The target is an AsnC family transcriptional regulator from Nitrosotalea, or possibly one domain of it.

Target sequence: MLQTSQLDRNVETTCVMINCESGSEGRIIDKIREIQGVKECVRTTGPYDILAIIESNTVELLKEIIENKIRKIQSVNATTTLVIATKF

Starting nanobody, numbered sequentially rather than by an antibody scheme: EVQLVESGGGLVQPGGSLRLSCAASGGTISTGFMGWFRQAPGKEREFVAAISLKYRVTAYADSVKGRFTISADNSKNTAYLQMNSLKPEDTAVYYCAKSSNGEFRDWGQGTLVTVSS

The two are predicted to dock like this:
Amino acid sequence: MLQTSQLDRNVETTCVMINCESGSEGRIIDKIREIQGVKECVRTTGPYDILAIIESNTVELLKEIIENKIRKIQSVNATTTLVIATKF
Amino acid sequence: EVQLVESGGGLVQPGGSLRLSCAASGGTISTGFMGWFRQAPGKEREFVAAISLKYRVTAYADSVKGRFTISADNSKNTAYLQMNSLKPEDTAVYYCAKSSNGEFRDWGQGTLVTVSS
Repeated sequence: MLQTSQLDRNVETTCVMINCESGSEGRIIDKIREIQGVKECVRTTGPYDILAIIESNTVELLKEIIENKIRKIQSVNATTTLVIATKF
Repeated sequence: EVQLVESGGGLVQPGGSLRLSCAASGGTISTGFMGWFRQAPGKEREFVAAISLKYRVTAYADSVKGRFTISADNSKNTAYLQMNSLKPEDTAVYYCAKSSNGEFRDWGQGTLVTVSS
């Protein structure tokens, strides 16, 4: 085999905190689950409406998921990204 | 369905520290989120902190960032909230919660934290 079959264990993972229009949370969660790279999400209360865990090979790909996928969902008002965690 | 029991609440002076524990039983906590929420008298319950149990990534409300630390020990089926530099505004009943199917569904009974001189 000319290339290894090993899984890439050096991935970038972060939590995105999402604010959205009231009443749209369920639809937004369903849309978020369809995005490749989204690993988990949960509806919450307080200053944020949804938490999502996203994972990709690079920080730039994480930014693309946030900017070009999550933020493009109708009724998403804002996103805030916490510290990016790298795992082996 | 897991059962959650909080402990570690009490009376502490401003600037003090407390560590809350949330022991889970009736199921394992290995995926989804564990979270801490709080409710002061006459106020709505508000998010404090959450940790993804599989991915170990944390999230915090702005009001506690830098002072509180959430952690979880999956082998002990327990989540923790280390609360430092406590302020009177942190006075509340603190609840832990476990997510399933995209929502926090299992809740503890709460533990009272009072920050007062």

All structures and outcomes described here are computed by a structural model and, however plausible, have not been measured.

## Asn101Asp in CDR3

The first mutant carries Asn101Asp, at a binder position that only grazes the target's Arg33. It is predicted to bind better than the starting design and becomes the baseline. Asp101 touches Arg33 just as lightly, so the gain probably comes from placing a negative charge near the arginine, with little change in shape.

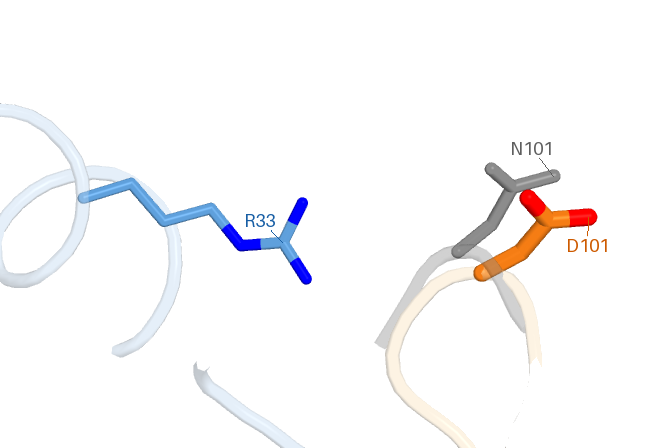
Asn101Asp beside Arg33, with the old side chain in gray, the new one in orange and the target in blue. These views use one predicted model apiece and draw its polar contacts as dashes; the text follows the consensus of the predictions, so the two can differ.

## Tyr55Met in CDR2

Tyr55Met replaces a binder ring that lies against the target's Lys39, Glu40, Ile53 and Glu55. The mutant is predicted to bind much worse, and the baseline stands. The model finds no reliable placement for it. Methionine is hydrophobic, but its flexible chain probably cannot substitute for a broad ring spanning these strand residues.

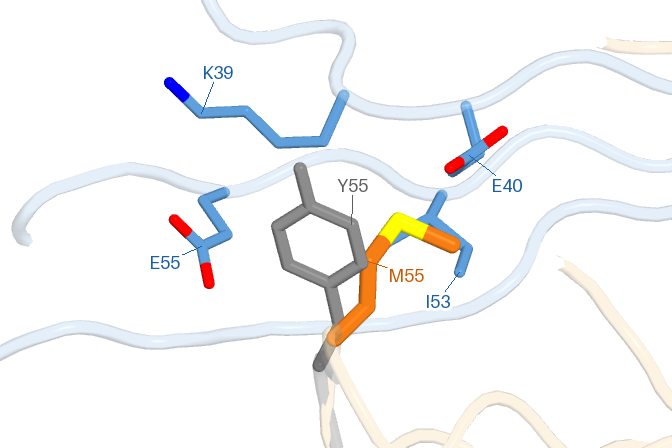
Tyr55Met overlaid on the baseline pose, with target Lys39, Glu40, Ile53 and Glu55.

## Ser99Arg in CDR3

The binder's Ser99 makes only slight contact with the target's Val42. With Ser99Arg, predicted binding is far worse, and the edit is dropped. No trustworthy complex emerges. A long, charged side chain may find no room beside the hydrophobic valine, and the target's nearby Arg43 could repel it.

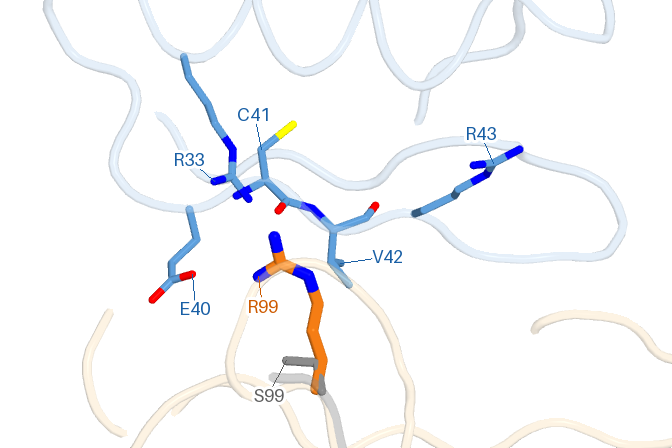
Ser99Arg overlaid on the baseline pose, near target Arg33, Glu40, Val42 and Arg43.

## Arg56Gly in CDR2

Arg56Gly removes a binder side chain that rests against the target's Lys87 and Phe88, close to the lysine's like charge. This mutant is predicted to bind worse and is set aside. Gly56 keeps no consistent contact with the target. Elsewhere, the backbone of binder Gly32 gains a hydrogen bond to target Glu40, while binder Phe33 leaves target Cys15 for Glu40 and Cys41. The arginine's packing seems to be worth more than relief from repulsion, and glycine may also loosen the loop.

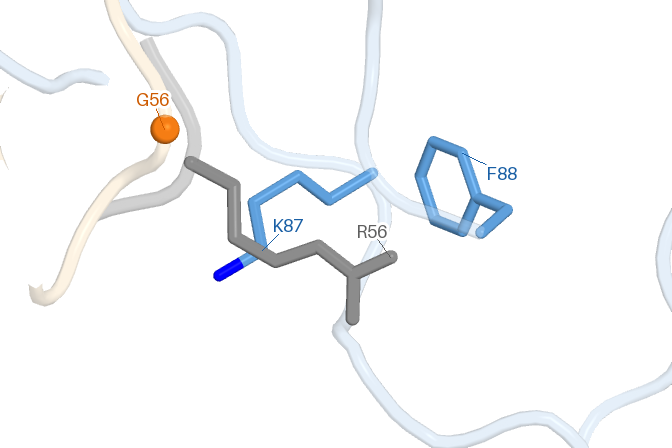
Arg56Gly beside target Lys87 and Phe88.

## Val57Thr in CDR2

Binder Val57 sits against the target's Thr13 and Ile53, and Val57Thr exchanges one of its methyl groups for a hydroxyl. The model predicts worse binding, so valine stays. Thr57 retains Thr13 but loses Ile53, while the binder's Gly32 and Phe33 shift their contacts as they do with Arg56Gly. A hydroxyl held so near the backbone may be poorly placed beside the isoleucine.

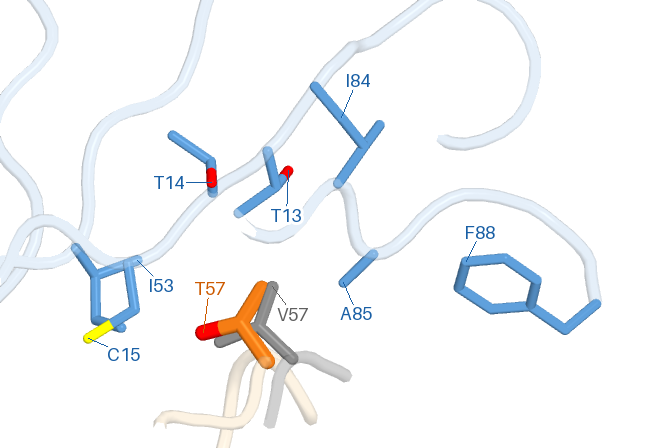
Val57Thr among target Thr13, Thr14, Cys15 and Ile53.

## Phe33Tyr in CDR1

Phe33Tyr adds a hydroxyl to a binder ring nestled among the target's Cys15, Val42, Leu51 and Ile53. The mutant is predicted to bind much worse and is not kept. Its position on the target is uncertain. The patch is hydrophobic, so the added group would probably crowd it or be buried without a hydrogen-bonding partner.

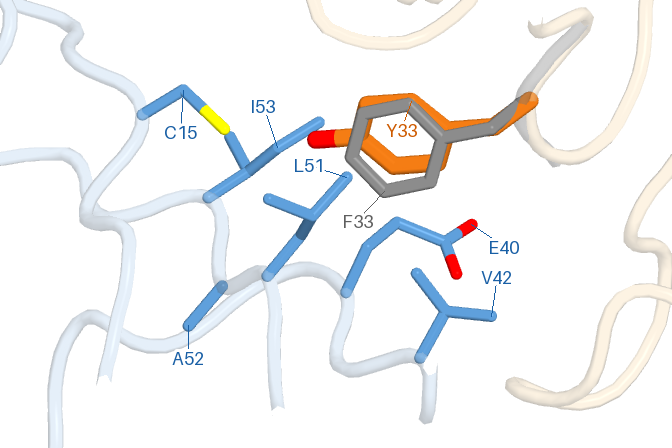
Phe33Tyr overlaid on the baseline pose, with target Cys15, Val42, Leu51 and Ile53.

## Ser52Lys in CDR2

Ser52Lys lengthens a binder residue that just brushes the target's Ile53 and Phe88. Predicted binding becomes far worse, leaving the baseline unchanged. The model cannot settle on an arrangement of the two chains. As at position 99, light contact need not mean spare room: lysine probably forces bulk and charge into a space suited to serine.

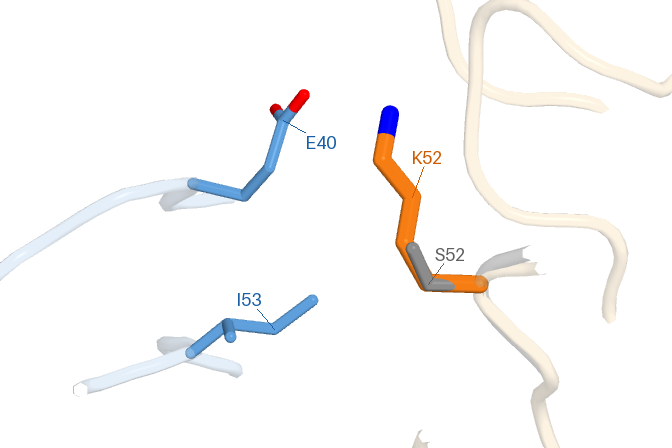
Ser52Lys overlaid on the baseline pose, near target Glu40 and Ile53.

## Val57Ala in CDR2

Val57Ala trims the binder side chain that meets the target's Thr13 and Ile53. The mutant is predicted to bind about as well as the baseline, which is retained. Ala57 touches target Thr14 and Cys15 instead. The Gly32 and Phe33 shift recurs, and binder Phe47 loses a backbone hydrogen bond to target Thr45. The new contacts may offset those lost. Since alanine also gives up Ile53, that loss alone cannot explain the threonine result.

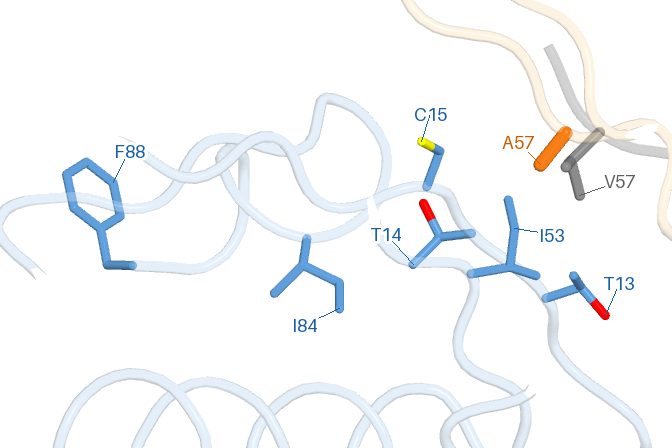
Val57Ala among target Thr13, Thr14, Cys15 and Ile53.

## Tyr55Pro in CDR2

In Tyr55Pro, proline replaces the binder tyrosine that covers target Lys39, Glu40, Ile53 and Glu55. Much worse binding is predicted, and the edit is discarded. The modelled complex is too uncertain to read contacts from. Proline may distort the loop, but losing the aromatic surface is the simpler explanation, since it also fits methionine.

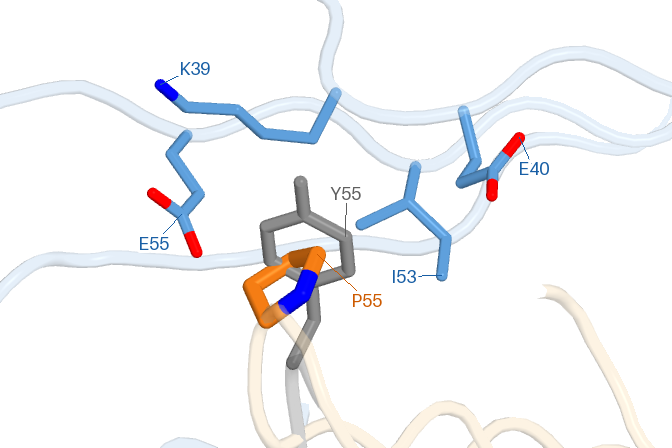
Tyr55Pro with target Lys39, Glu40, Ile53 and Glu55.

## Gly102Val in CDR3

The binder's Gly102 forms a hydrogen bond with the target's Arg43, backbone to backbone. The Gly102Val mutant is predicted to bind worse, so glycine remains. The bond survives, and others appear: binder Arg56 forms a backbone bond with target Phe88, and binder Asp101 a backbone-mediated bond with target Arg33. Binder Thr58 also meets Phe88. These contacts do not explain the outcome, although a branched residue could strain a loop shaped around glycine.

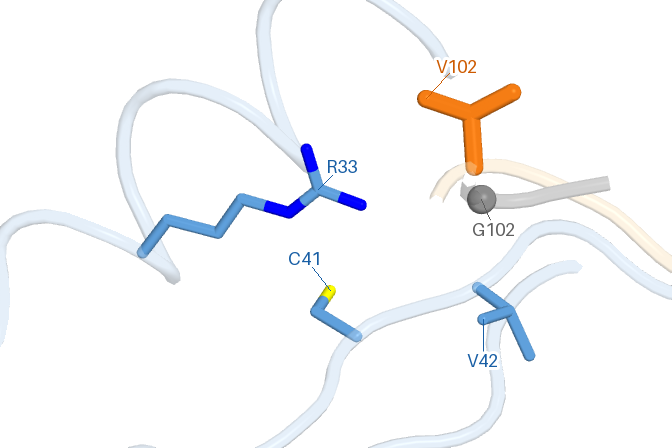
Gly102Val near target Arg33, Cys41 and Val42.

## Tyr55Gly in CDR2

Tyr55Gly strips away the binder side chain that contacts target Lys39, Glu40, Ile53 and Glu55. This mutant is predicted to bind far worse and is not carried forward. The model offers no dependable binding mode. Glycine adds nothing that could clash, which strengthens the inference that the missing ring is what matters.

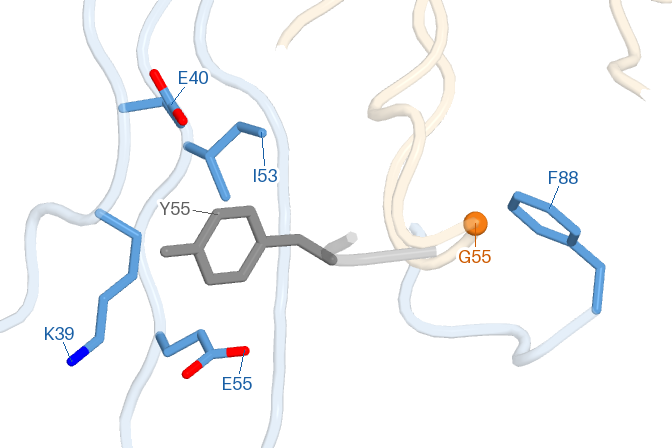
Tyr55Gly overlaid on the baseline pose, with target Lys39, Glu40, Ile53 and Glu55.

## Ala50His in CDR2

Ala50His puts a ring where the binder's alanine lightly touches target Leu51. The prediction is for worse binding, and alanine is kept. His50 lies against target Thr44 and Leu51 and forms a hydrogen bond to Thr44. However, the binder's framework residue Phe47 loses both its Leu51 contact and its backbone bond to target Thr45, and the Gly32 and Phe33 shift appears again. Histidine seems to gain its contacts by displacing a more useful neighbor.

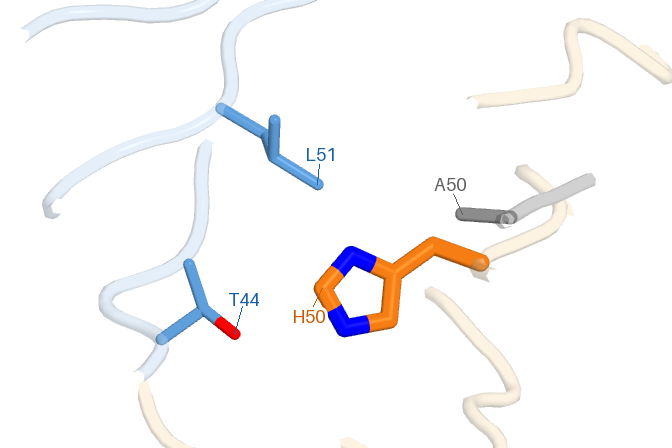
Ala50His beside target Thr44 and Leu51.

## Glu103Trp in CDR3

Binder Glu103 lies along the target's Arg43, and Glu103Trp makes it large and aromatic. The mutant is predicted to bind much worse, so the baseline holds. No convincing placement is found. Tryptophan can stack against arginine, but here the loss of a complementary charge, the added bulk, or both probably outweigh that possibility.

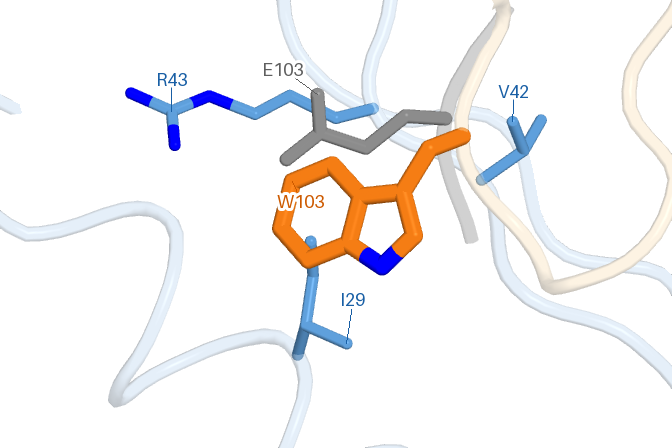
Glu103Trp overlaid on the baseline pose, near target Ile29, Val42 and Arg43.

## Tyr55Asp in CDR2

Tyr55Asp introduces a short acid where the binder's ring meets target Lys39, Glu40, Ile53 and Glu55. Binding is predicted to be far worse, and tyrosine stays. The model again cannot position the nanobody with any certainty. Repulsion from the two glutamates may contribute, but what aspartate shares with methionine, proline and glycine is the lack of an aromatic ring.

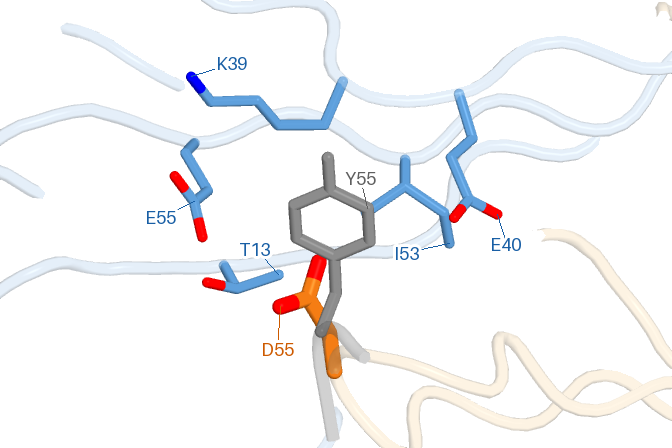
Tyr55Asp with target Thr13, Lys39, Glu40, Ile53 and Glu55.

## Val57Gln in CDR2

Val57Gln gives the binder a longer, polar-tipped side chain where valine touches target Thr13 and Ile53. The mutant is predicted to bind better and becomes the new baseline. Gln57 keeps both contacts and adds target Thr14. Unlike threonine, it can plausibly lay nonpolar carbons against the strands while holding its polar group farther out.

The Gly32 and Phe33 shift recurs, and binder Phe47 loses its backbone bond to target Thr45. Both changes also accompany alanine, so glutamine's greater reach is the likelier source of the gain.

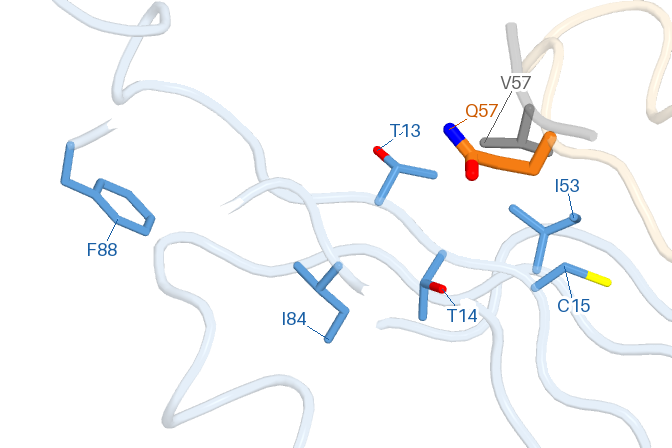
Val57Gln among target Thr13, Thr14, Cys15 and Ile53.

## Ala59Pro in CDR2

In the baseline containing Gln57, binder Ala59 contacts the target's Met17 and Leu51. With Ala59Pro, the nanobody is predicted to bind better, and the edit is retained. Pro59 keeps those partners and adds target Cys15 and Leu82, while binder Gln57 now reaches Cys15 too. The compact ring probably fills this hydrophobic patch more fully and may also stiffen the backbone.

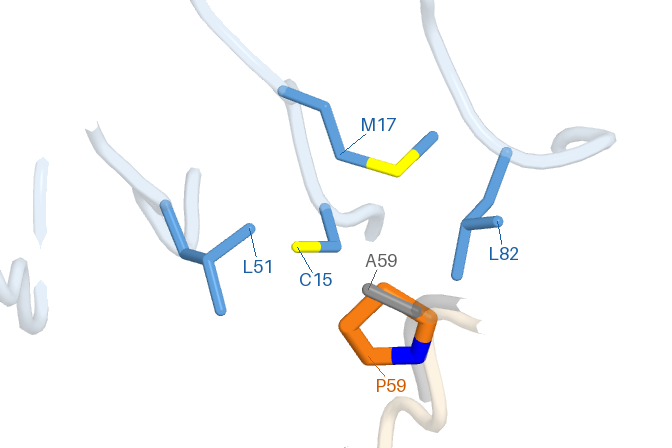
Ala59Pro against target Cys15, Met17, Leu51 and Leu82.

## The resulting design and the target's preferences

The best design carries Val57Gln/Ala59Pro/Asn101Asp. It is predicted to bind much better than the starting nanobody, and its interface is modelled with confidence.

Final sequence: EVQLVESGGGLVQPGGSLRLSCAASGGTISTGFMGWFRQAPGKEREFVAAISLKYRQTPYADSVKGRFTISADNSKNTAYLQMNSLKPEDTAVYYCAKSSDGEFRDWGQGTLVTVSS

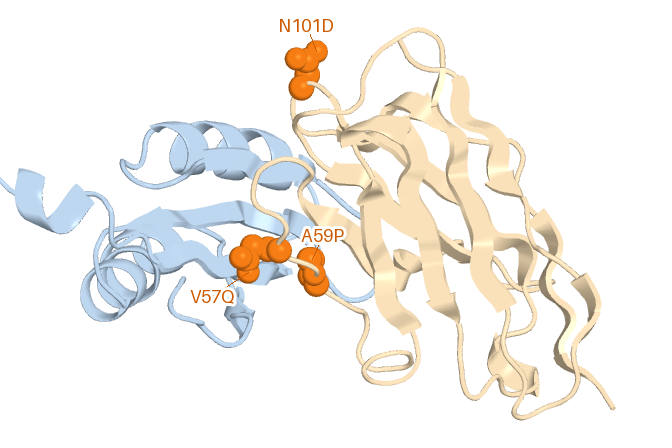
The final complex, with the target in pale blue, the binder in pale orange and the side chains that differ from the start as orange spheres.

The predictions favor a binder that covers the target's hydrophobic strand surface with closely fitted side chains. Binder Phe33 lies over target Val42, Leu51 and Ile53, where even an added hydroxyl is disfavored. Binder Tyr55 spans target Thr13, Lys39, Glu40, Ile53 and Glu55, and none of the nonaromatic replacements tried can stand in for it. Binder Phe47, against target Pro47, Tyr48 and Leu51, and Phe104, against target Val42 and Thr44, extend this cover, though neither is tested by an edit.

Around these rings, the model favors a long, neutral glutamine at binder position 57, reaching target Thr13 to Cys15 and Ile53, and a compact proline at 59, against target Cys15, Met17, Leu51 and Leu82. In CDR3 it prefers acids at 101 and 103, near the target's Arg33 and Arg43, with glycine between them bonding to the Arg43 backbone. Binder Arg56 is preferred to glycine despite the nearby target Lys87.

The predictions argue against threonine at binder position 57 and against bulk at the small binder residues Ala50, Ser52, Ser99 and Gly102. Ser52 also forms a hydrogen bond to target Glu40 in the final model, as does the backbone of binder Gly32. Extra contacts appear to help only when they leave the surrounding fit largely intact.